# Shaping a nanobody against a HicB family protein

The nanobody in this study covers a patch of a bacterial HicB family protein where a β-strand lies beside a helix. The strand offers backbone hydrogen bonds, while the helix presents acidic side chains among small and aromatic ones.

Target sequence: MLKYKNYSGFVVYDDAARIFHGEVTGLKAVITFQGTTVDEIEQAFRDSIDDYIDWCKERGVEPEKSYSGKFSLRMPSDLYVKIAAQAAQNGMSINTYIVNKLSTA

Starting nanobody: QVQLVETGGGLVQPGGSLRLSCTASGFTFSDYRMNWVRQAPGKGLEWLSGILTNPNVMYYADSVKGRFTISRDNAKNTLYLQMNSLQPDDTAVYFCARSESTGGYYEIGYWGQGTQVTVSS

Computed backbone of the complex, before any changes:
């Protein structure tokens, strides 16, 4: 996950095109960037954020903030109890356990 | 003087693909952010996509993300739009447009004549 000026971006490798593709997260605007090297993809990310901020100034609009990664989750009570027990078995908080499960799915 | 000439429009069946080109002259192409915009019959202008002076930075309207791909070849002064999975509501005149670059202002200031894209069975 790339970070710049409180914005985040993810990057994936496109094996067929042999290029890295990225997208800025947490915005309504669809901002993508790409590169064939680490330096290129990182510079493209920074350029996308700088351009987005300048464009917002031009329009007189406040830039959107990236998502914080915090949200409220509603789940059945039975599921909550199962997850709490499983997290305790693994020496984890419930939050860490859920994040680990989603990261491997 | 600034000239933008779009080509590559035509008639295509639903689900089909087209690649639009825009040849630029009269300015230093690589110094400007470039855009694609369309106008469907009886509708206003709809911004579709933009590409920065860094050709690795591209912006898309939500309505075309994943189906359309903008690119540029600065050596050939040419802007491209690859359009895939076309549907009848993509029928429009497609315009190449140059952003203004004065003082950090990105207002679109110059337009081509447009190229017609018609998607119908």
């Amino acid at each position: 996950m790339l970070k710049y000026k409180n914005y985040s971006g993810f990057v994936v490798y496109d094996d067929a095109a042999r290029i890295f593709h990225g997208e800025v997260t947490g915005l309504k605007a669809v901002i993508t960037f790409q590169g064939t090297t680490v330096d290129e993809i990182e510079q493209a990310f920074r350029d996308s954020i700088d351009d987005y901020i300048d464009w917002c100034k031009e329009r007189g609009v406040e830039p959107e903030k990236s998502y914080s990664g915090k949200f409220s989750l509603r789940m059945p009570s039975d599921l909550y109890v199962k997850i709490a027990a499983q997290a305790a078995q693994n020496g984890m908080s419930i939050n860490t356990y859920i994040v680990n499960k989603l990261s491997t799915a | 003087q600034v000239q933008l000439v779009e080509t590559g429009g035509g008639l295509v069946q639903p689900g089909g693909s087209l690649r639009l080109s825009c040849t630029a002259s009269g300015f230093t192409f690589s110094d400007y952010r470039m855009n694609w915009v369309r106008q469907a019959p009886g509708k206003g202008l709809e911004w579709l996509s933009g590409i920065l002076t860094n050709p690795n930075v591209m912006y898309y309207a939500d309505s075309v993300k994943g189906r359309f791909t903008i690119s540029r070849d600065n050596a050939k002064n040419t802007l491209y739009l690859q359009m895939n999975s076309l549907q009848p509501d993509d029928t429009a005149v497609y315009f190449c447009a140059r952003s203004e670059s004065t003082g950090g202002y990105y207002e679109i200031g110059y337009w081509g004549q447009g190229t017609q894209v018609t998607v119908s069975s």

All structures and outcomes here are computed predictions, and none has been measured in an experiment.

Initially, the binder's CDR2 and adjoining framework pair with the backbone of target Val30, Thr32 and Gln34. CDR2 also lies against the helix, CDR1 forms a salt bridge with target Asp51, and CDR3 reaches target Trp55 and Glu58. Each trial makes one or more swaps in the best binder so far, called the reference.

## Trial 1

Leu52Trp + Tyr106His changes two loops. In CDR2, Leu52 rests against target Asp47 and Asp51. In CDR3, Tyr106 contacts target Asp54, Trp55 and Glu58, with a backbone hydrogen bond to the last.

Predicted affinity falls. The variant has no reliable pose, and neither swap can be blamed separately.

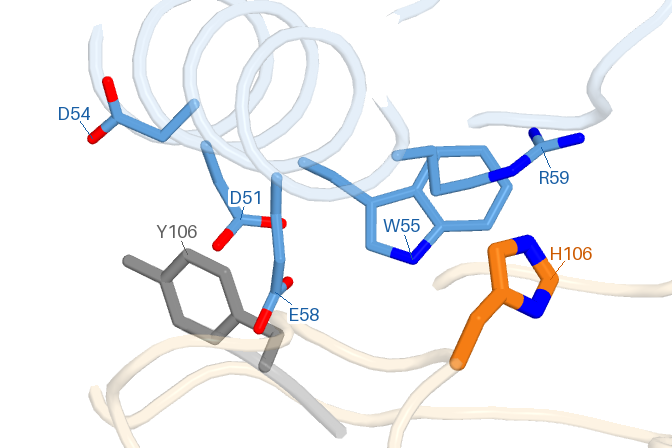
Tyr106His is overlaid on the earlier pose, with the old side chain gray, the new one orange, and target residues including Asp54, Trp55 and Glu58 blue. The close-ups each come from a single predicted structure, whose polar contacts are dashed; a bond that most other predictions lack is treated as absent in the text.

## Trial 2

Leu52Tyr + Asn56Phe puts two rings into CDR2. Leu52 touches target Asp47 and Asp51, while Asn56 lies against target Gln34 and hydrogen-bonds to it.

The calculation disfavors the pair and leaves the binding geometry uncertain. Crowding or the loss of a polar contact could be responsible.

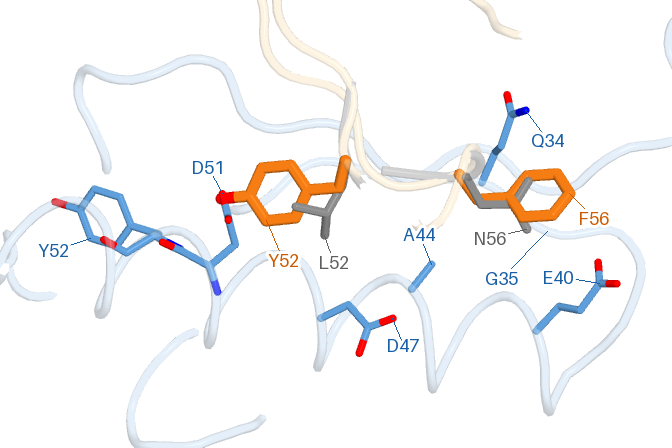
Leu52Tyr + Asn56Phe is overlaid on the earlier pose near target Gln34, Asp47 and Asp51.

## Trial 3

Gly104Asp adds a carboxylate to CDR3 where glycine only grazes target Glu58.

The swap is expected to hurt, and no dependable pose emerges. With its present neighbors in the loop, the aspartate may sit too near the negative charge of Glu58.

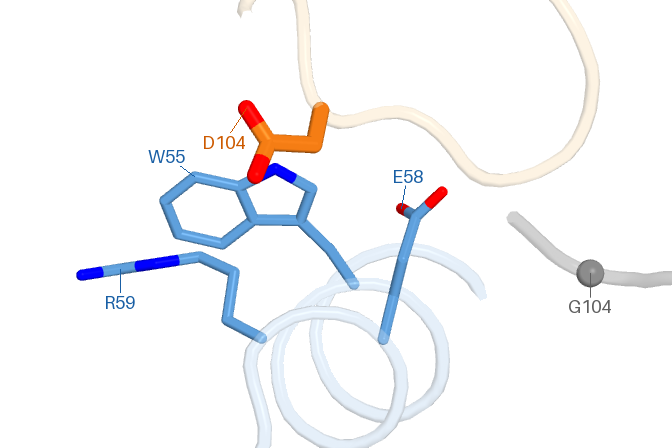
Gly104Asp is overlaid on the earlier pose beside target Trp55, Glu58 and Arg59.

## Trial 4

Asn54His replaces a CDR2 amide that hydrogen-bonds to target Asp47.

Predicted affinity drops, and the binder's placement becomes unclear. Histidine can also donate a hydrogen bond, but its ring may not reproduce asparagine's geometry.

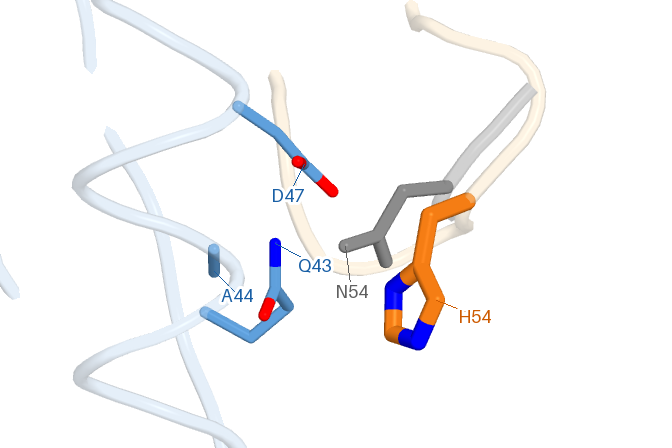
Asn54His is overlaid on the earlier pose near target Gln43, Ala44 and Asp47.

## Trial 5

Pro55Tyr alters a CDR2 residue in only faint contact with target Gln34.

This variant is disfavored by the calculation and lacks a trustworthy pose. Proline restricts the backbone, so its value may lie in shaping the loop for its neighbors.

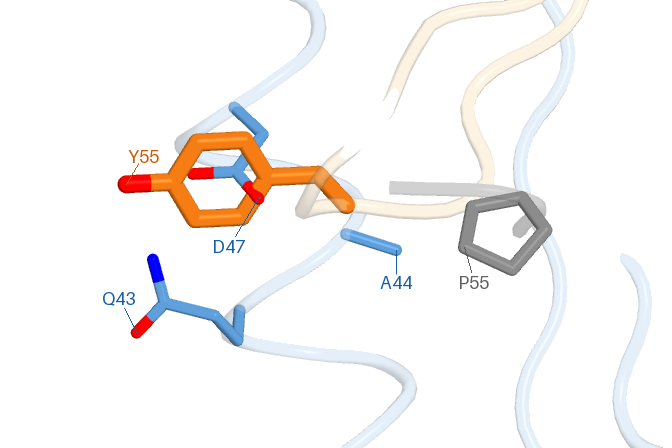
Pro55Tyr is overlaid on the earlier pose beside target Gln43, Ala44 and Asp47.

## Trial 6

Gly103Trp places a large ring at a CDR3 position with no lasting target contact.

Predicted affinity rises, and the variant becomes the reference. Trp103 lightly touches target Asp51, Trp55 and Glu58, while binder Tyr105 and Tyr106 lose their hold on Glu58. The indole may help cover the helix, though such light contacts do not fully explain the gain.

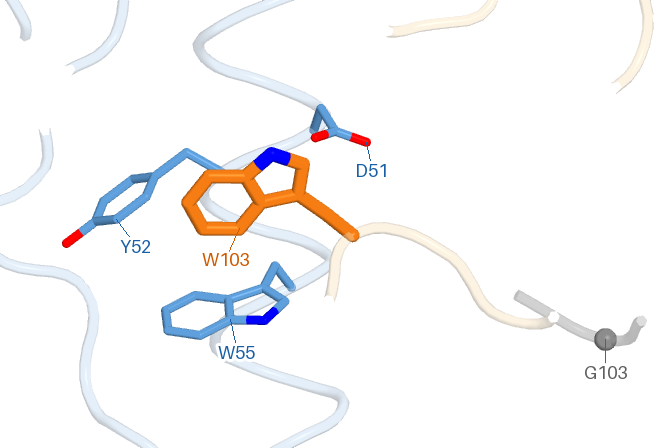
Gly103Trp appears near target Asp51, Tyr52 and Trp55, with the old binder overlaid on the new pose.

## Trial 7

Val57Tyr enlarges a CDR2 side chain nestled against target Ala44 and Ser48.

The calculation strongly disfavors it and finds no convincing pose. These small target residues let the helix approach closely, probably leaving too little room for a ring.

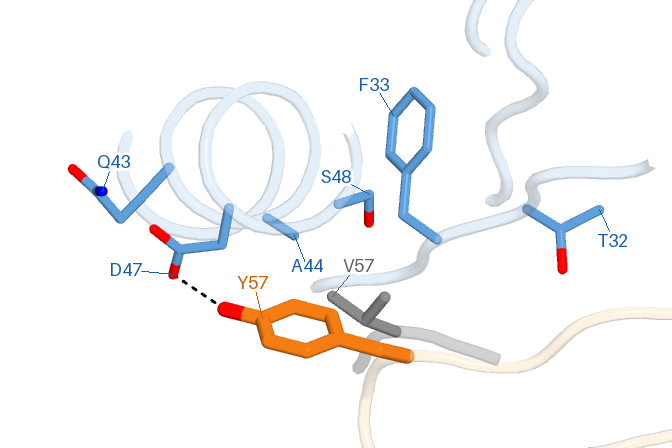
Val57Tyr is shown with target Phe33, Ala44 and Ser48.

## Trial 8

Tyr105Leu exchanges a CDR3 ring that now just brushes target Trp55.

The swap is expected to help and is carried forward. Leu105 makes no persistent target contact, and binder Asn56 loses one hydrogen bond to target Gln34. The contacts do not account for the improvement.

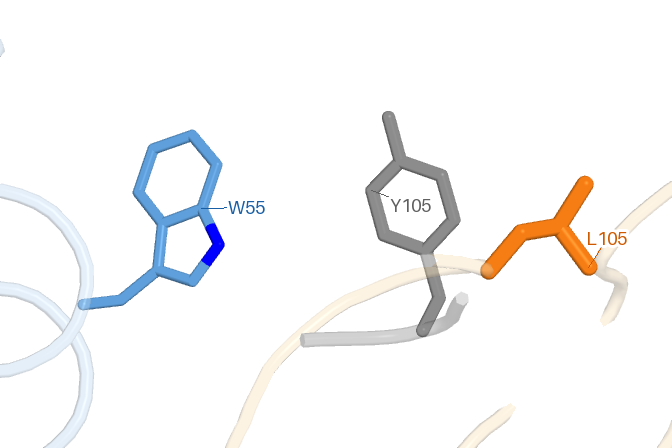
Tyr105Leu is shown beside target Trp55.

## Trial 9

Leu52His + Met58Tyr changes two CDR2 residues. Leu52 leans on target Asp47 and Asp51, while Met58 pairs with the backbone of target Thr32 and touches Gln34.

Predicted affinity falls sharply, with no clear binding geometry. Either ring might disrupt the fit of an aliphatic side chain, but their effects cannot be separated.

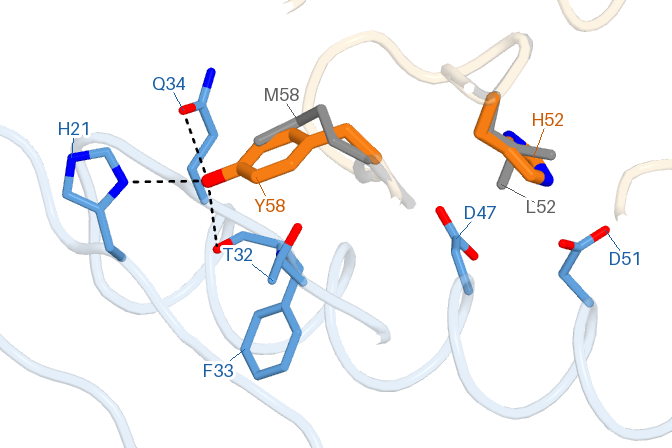
Leu52His + Met58Tyr appears with target Thr32, Gln34, Asp47 and Asp51.

## Trial 10

Val57Met substitutes a long, flexible side chain for the valine against target Ala44 and Ser48.

The swap is expected to hurt badly, and the pose is unreliable. Together with the tyrosine result, this suggests that the site needs compactness, which hydrophobicity alone cannot replace.

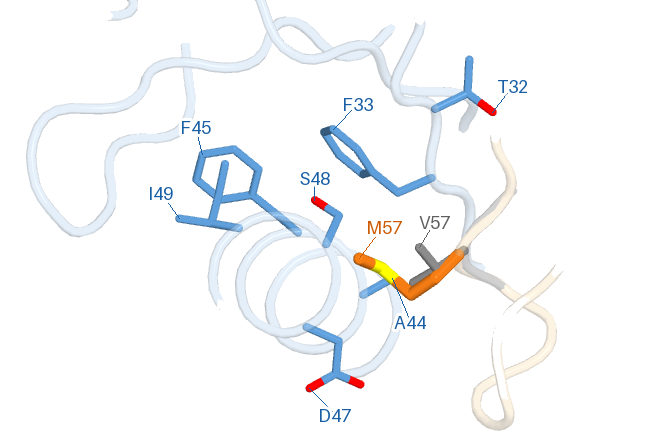
Val57Met is overlaid on the earlier pose among target Phe33, Ala44 and Ser48.

## Trial 11

Thr102Gly removes a CDR3 side chain that rests on target Trp55.

Predicted affinity is essentially unchanged, so the reference stays. Gly102 skims target Trp55 and Glu58. Binder Trp103 gains a hydrogen bond to target Asp51, while binder Tyr106 loses contact with target Arg59. Gains and losses may cancel.

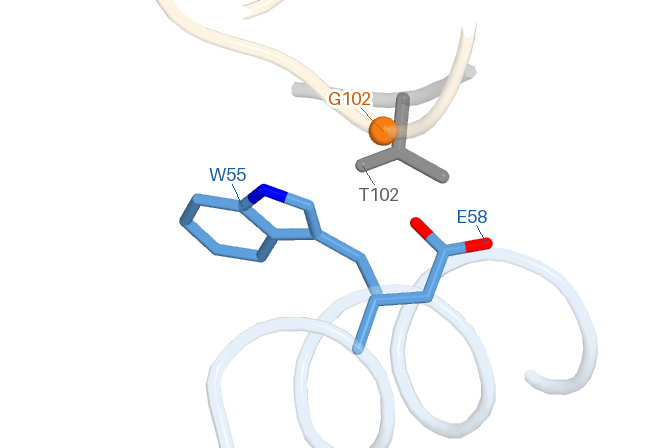
Thr102Gly is shown with target Trp55 and Glu58.

## Trial 12

Arg33Asn + Asn56Ile replaces the CDR1 arginine that forms a salt bridge with target Asp51 and the CDR2 asparagine that pairs with the backbone of target Gln34.

The pair is heavily disfavored by the calculation, which cannot place the binder reliably. Losing a positive charge against an acidic helix is a plausible cause, although the branched isoleucine may also disturb CDR2.

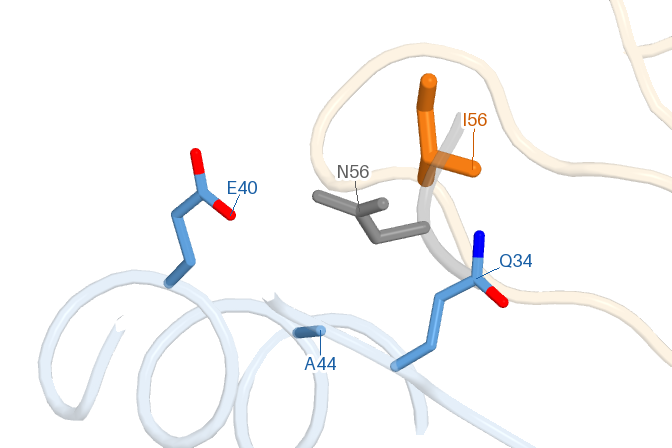
Asn56Ile is overlaid on the earlier pose near target Gln34, Glu40 and Ala44.

## Trial 13

Thr102Gly + Tyr106Glu changes CDR3 residues that lie against target Trp55 and Arg59, respectively.

The calculation favors the pair, and both swaps enter the reference. Gly102 grazes target Glu58, and Glu106 has no stable target partner. Binder Trp103 now presses against target Asp51 and hydrogen-bonds to it. Because Thr102Gly alone is neutral, the gain appears to need Tyr106Glu, perhaps through a change in how the loop settles.

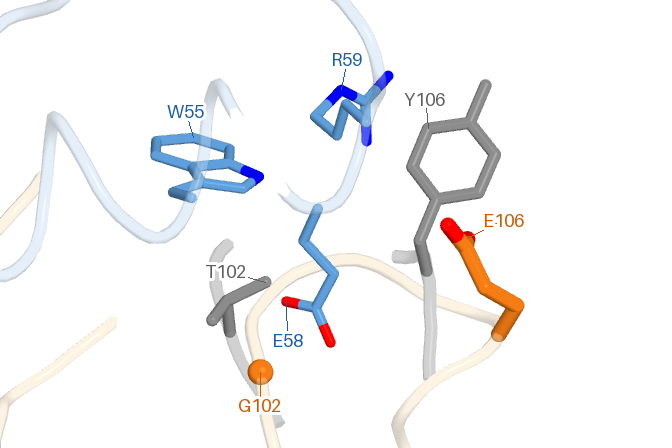
Thr102Gly + Tyr106Glu appears with target Trp55, Glu58 and Arg59.

## Trial 14

Asn56Gln + Val57Arg lengthens two CDR2 neighbors. Asn56 hydrogen-bonds to target Gln34, and Val57 sits against target Ala44 and Ser48.

Predicted affinity plunges, and no credible pose remains. Arginine's charge might seem to suit the acidic helix, but its size probably brings the crowding suspected with tyrosine and methionine. The glutamine may contribute too.

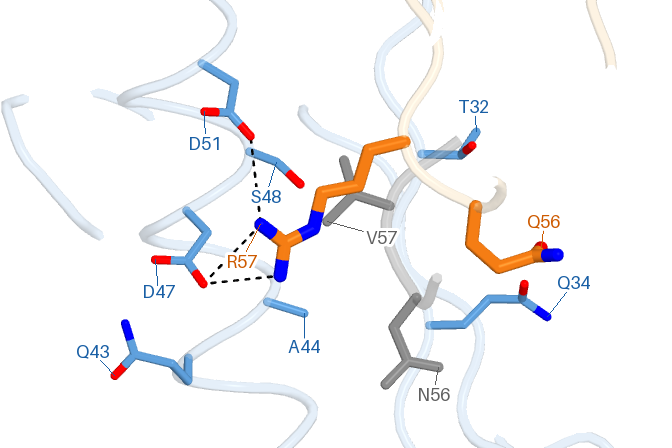
Asn56Gln + Val57Arg is shown with target Gln34, Ala44, Asp47 and Ser48.

## Trial 15

Asn54Ile + Gly102Arg replaces the CDR2 hydrogen-bond partner of target Asp47 and a CDR3 glycine in slight contact with target Glu58.

Together they are expected to hurt greatly, and the pose is unresolved. Isoleucine's side chain cannot hydrogen-bond to Asp47, a likely cost, though the arginine's effect is unknown.

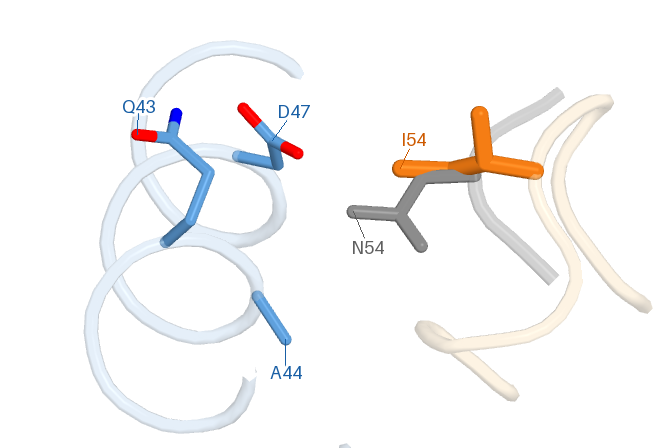
Asn54Ile appears beside target Gln43, Ala44 and Asp47.

## Trial 16

Ser101Arg + Gly104Asp adds opposite charges to CDR3. Ser101 only brushes target Glu58, and Gly104 now has no consistent target contact.

Predicted affinity rises sharply, making this the new reference. Arg101 lies along target Glu58 and forms a salt bridge with it, while Asp104 touches target Trp55 and hydrogen-bonds to it. Binder Tyr59 also gains contact with Trp55, although binder Trp103 loses its packing against target Asp51.

Gly104Asp alone is disfavored in trial 3, so context seems to matter. Arg101 may offset its charge, or the intervening CDR3 swaps may reposition it. Neither new residue can take sole credit.

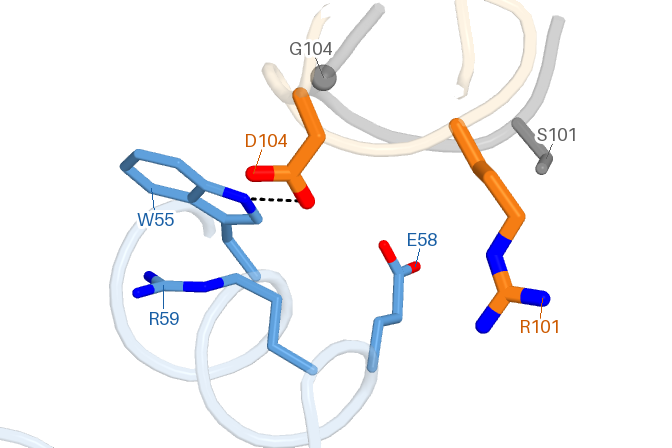
Ser101Arg + Gly104Asp is shown with target Trp55, Glu58 and Arg59.

## Trial 17

Arg33Ser + Asp104Glu alters the salt-bridge partner of target Asp51 and the hydrogen-bond partner of target Trp55.

The calculation strongly disfavors this variant and gives it no secure pose. As in trial 12, losing Arg33 is a likely cause, but the longer glutamate could also misplace its carboxylate.

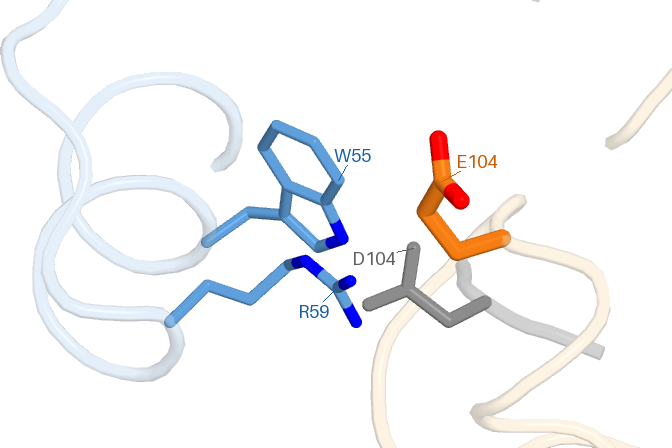
Asp104Glu appears with target Trp55 and Arg59.

## Trial 18

Arg101Leu + Trp103Phe makes two CDR3 residues less polar. Arg101 forms the salt bridge with target Glu58, while Trp103 hydrogen-bonds to target Asp51 and rests on target Trp55.

Predicted affinity falls steeply. Leu101 still touches Glu58, without the salt bridge, and Phe103 only skims Asp51 and Trp55. Target Trp55 also loses its contact with binder Tyr59 and its hydrogen bond to binder Asp104, although Tyr59 gains one to the backbone of target Ser48. Nonpolar contact seems a poor substitute for this polar network.

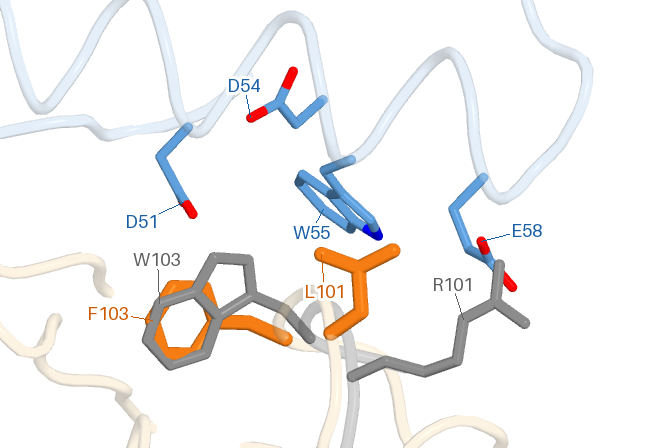
Arg101Leu + Trp103Phe is shown with target Asp51, Trp55 and Glu58.

## Trial 19

Asn54Val + Tyr59Phe changes two polar CDR2 side chains. Asn54 hydrogen-bonds to target Asp47. Tyr59 lies against target Ile31, Asp51 and Trp55, hydrogen-bonding to Asp51 and the backbone of target Tyr52.

The pair is expected to hurt severely, and the binder's position is uncertain. Neither new side chain can make those hydrogen bonds, which probably explains the loss, though the share of each is unknown.

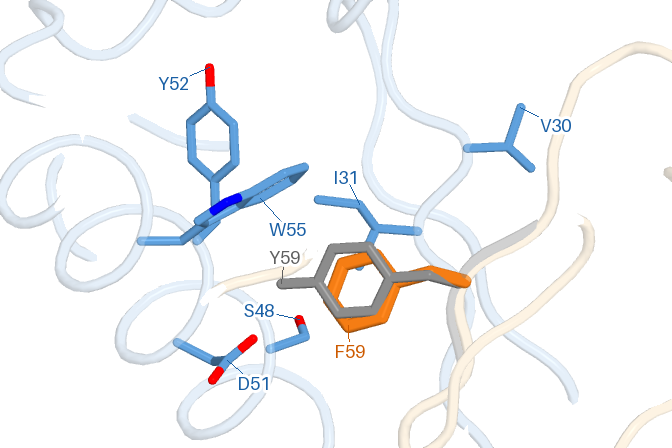
Tyr59Phe is overlaid on the earlier pose among target Ile31, Asp51, Tyr52 and Trp55.

## The resulting design

The best design comes from trial 16, with predicted affinity far above that of the start and a confidently modelled interface. It carries Ser101Arg + Thr102Gly + Gly103Trp + Gly104Asp + Tyr105Leu + Tyr106Glu, all in CDR3.

Final nanobody: QVQLVETGGGLVQPGGSLRLSCTASGFTFSDYRMNWVRQAPGKGLEWLSGILTNPNVMYYADSVKGRFTISRDNAKNTLYLQMNSLQPDDTAVYFCARSERGWDLEEIGYWGQGTQVTVSS

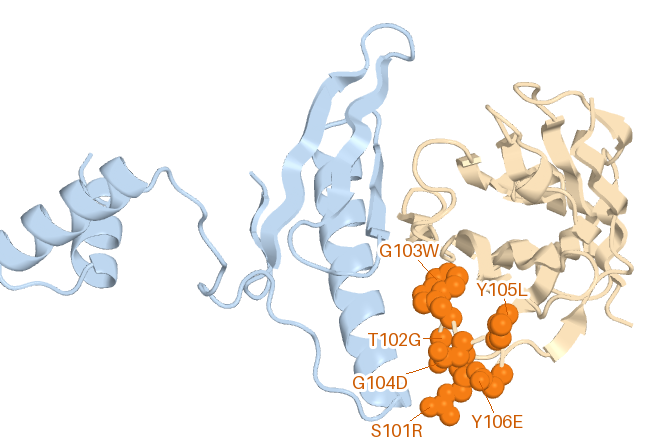
The final complex shows the target in pale blue and the binder in pale orange, with side chains that differ from the start as orange spheres.

## What this target wants from a binder

Along the strand, the predictions favor preserving the backbone pairing of binder Asn56, Met58 and Tyr60 with target Gln34, Thr32 and Val30. A salt bridge from binder Lys65 to target Glu23 accompanies it, though no trial tests that bridge.

Along the helix, they favor a positive Arg33 facing target Asp51, hydrogen-bonding Asn54 and Tyr59 facing target Asp47 and Asp51, an aliphatic Leu52, and a compact Val57 against target Ala44 and Ser48. In CDR3, the preferred combination offers a cation at 101 for target Glu58, an aromatic hydrogen-bond donor at 103 for target Asp51 and Trp55, and a short acceptor at 104 for Trp55. Several of these preferences rest on paired swaps and are correspondingly less certain.

The predictions argue against enlarging binder position 57, adding rings to CDR2, or stripping away the charged and polar groups that meet the helix. They favor keeping CDR1 and CDR2 intact and adjusting CDR3, judging each swap in the context of its neighbors.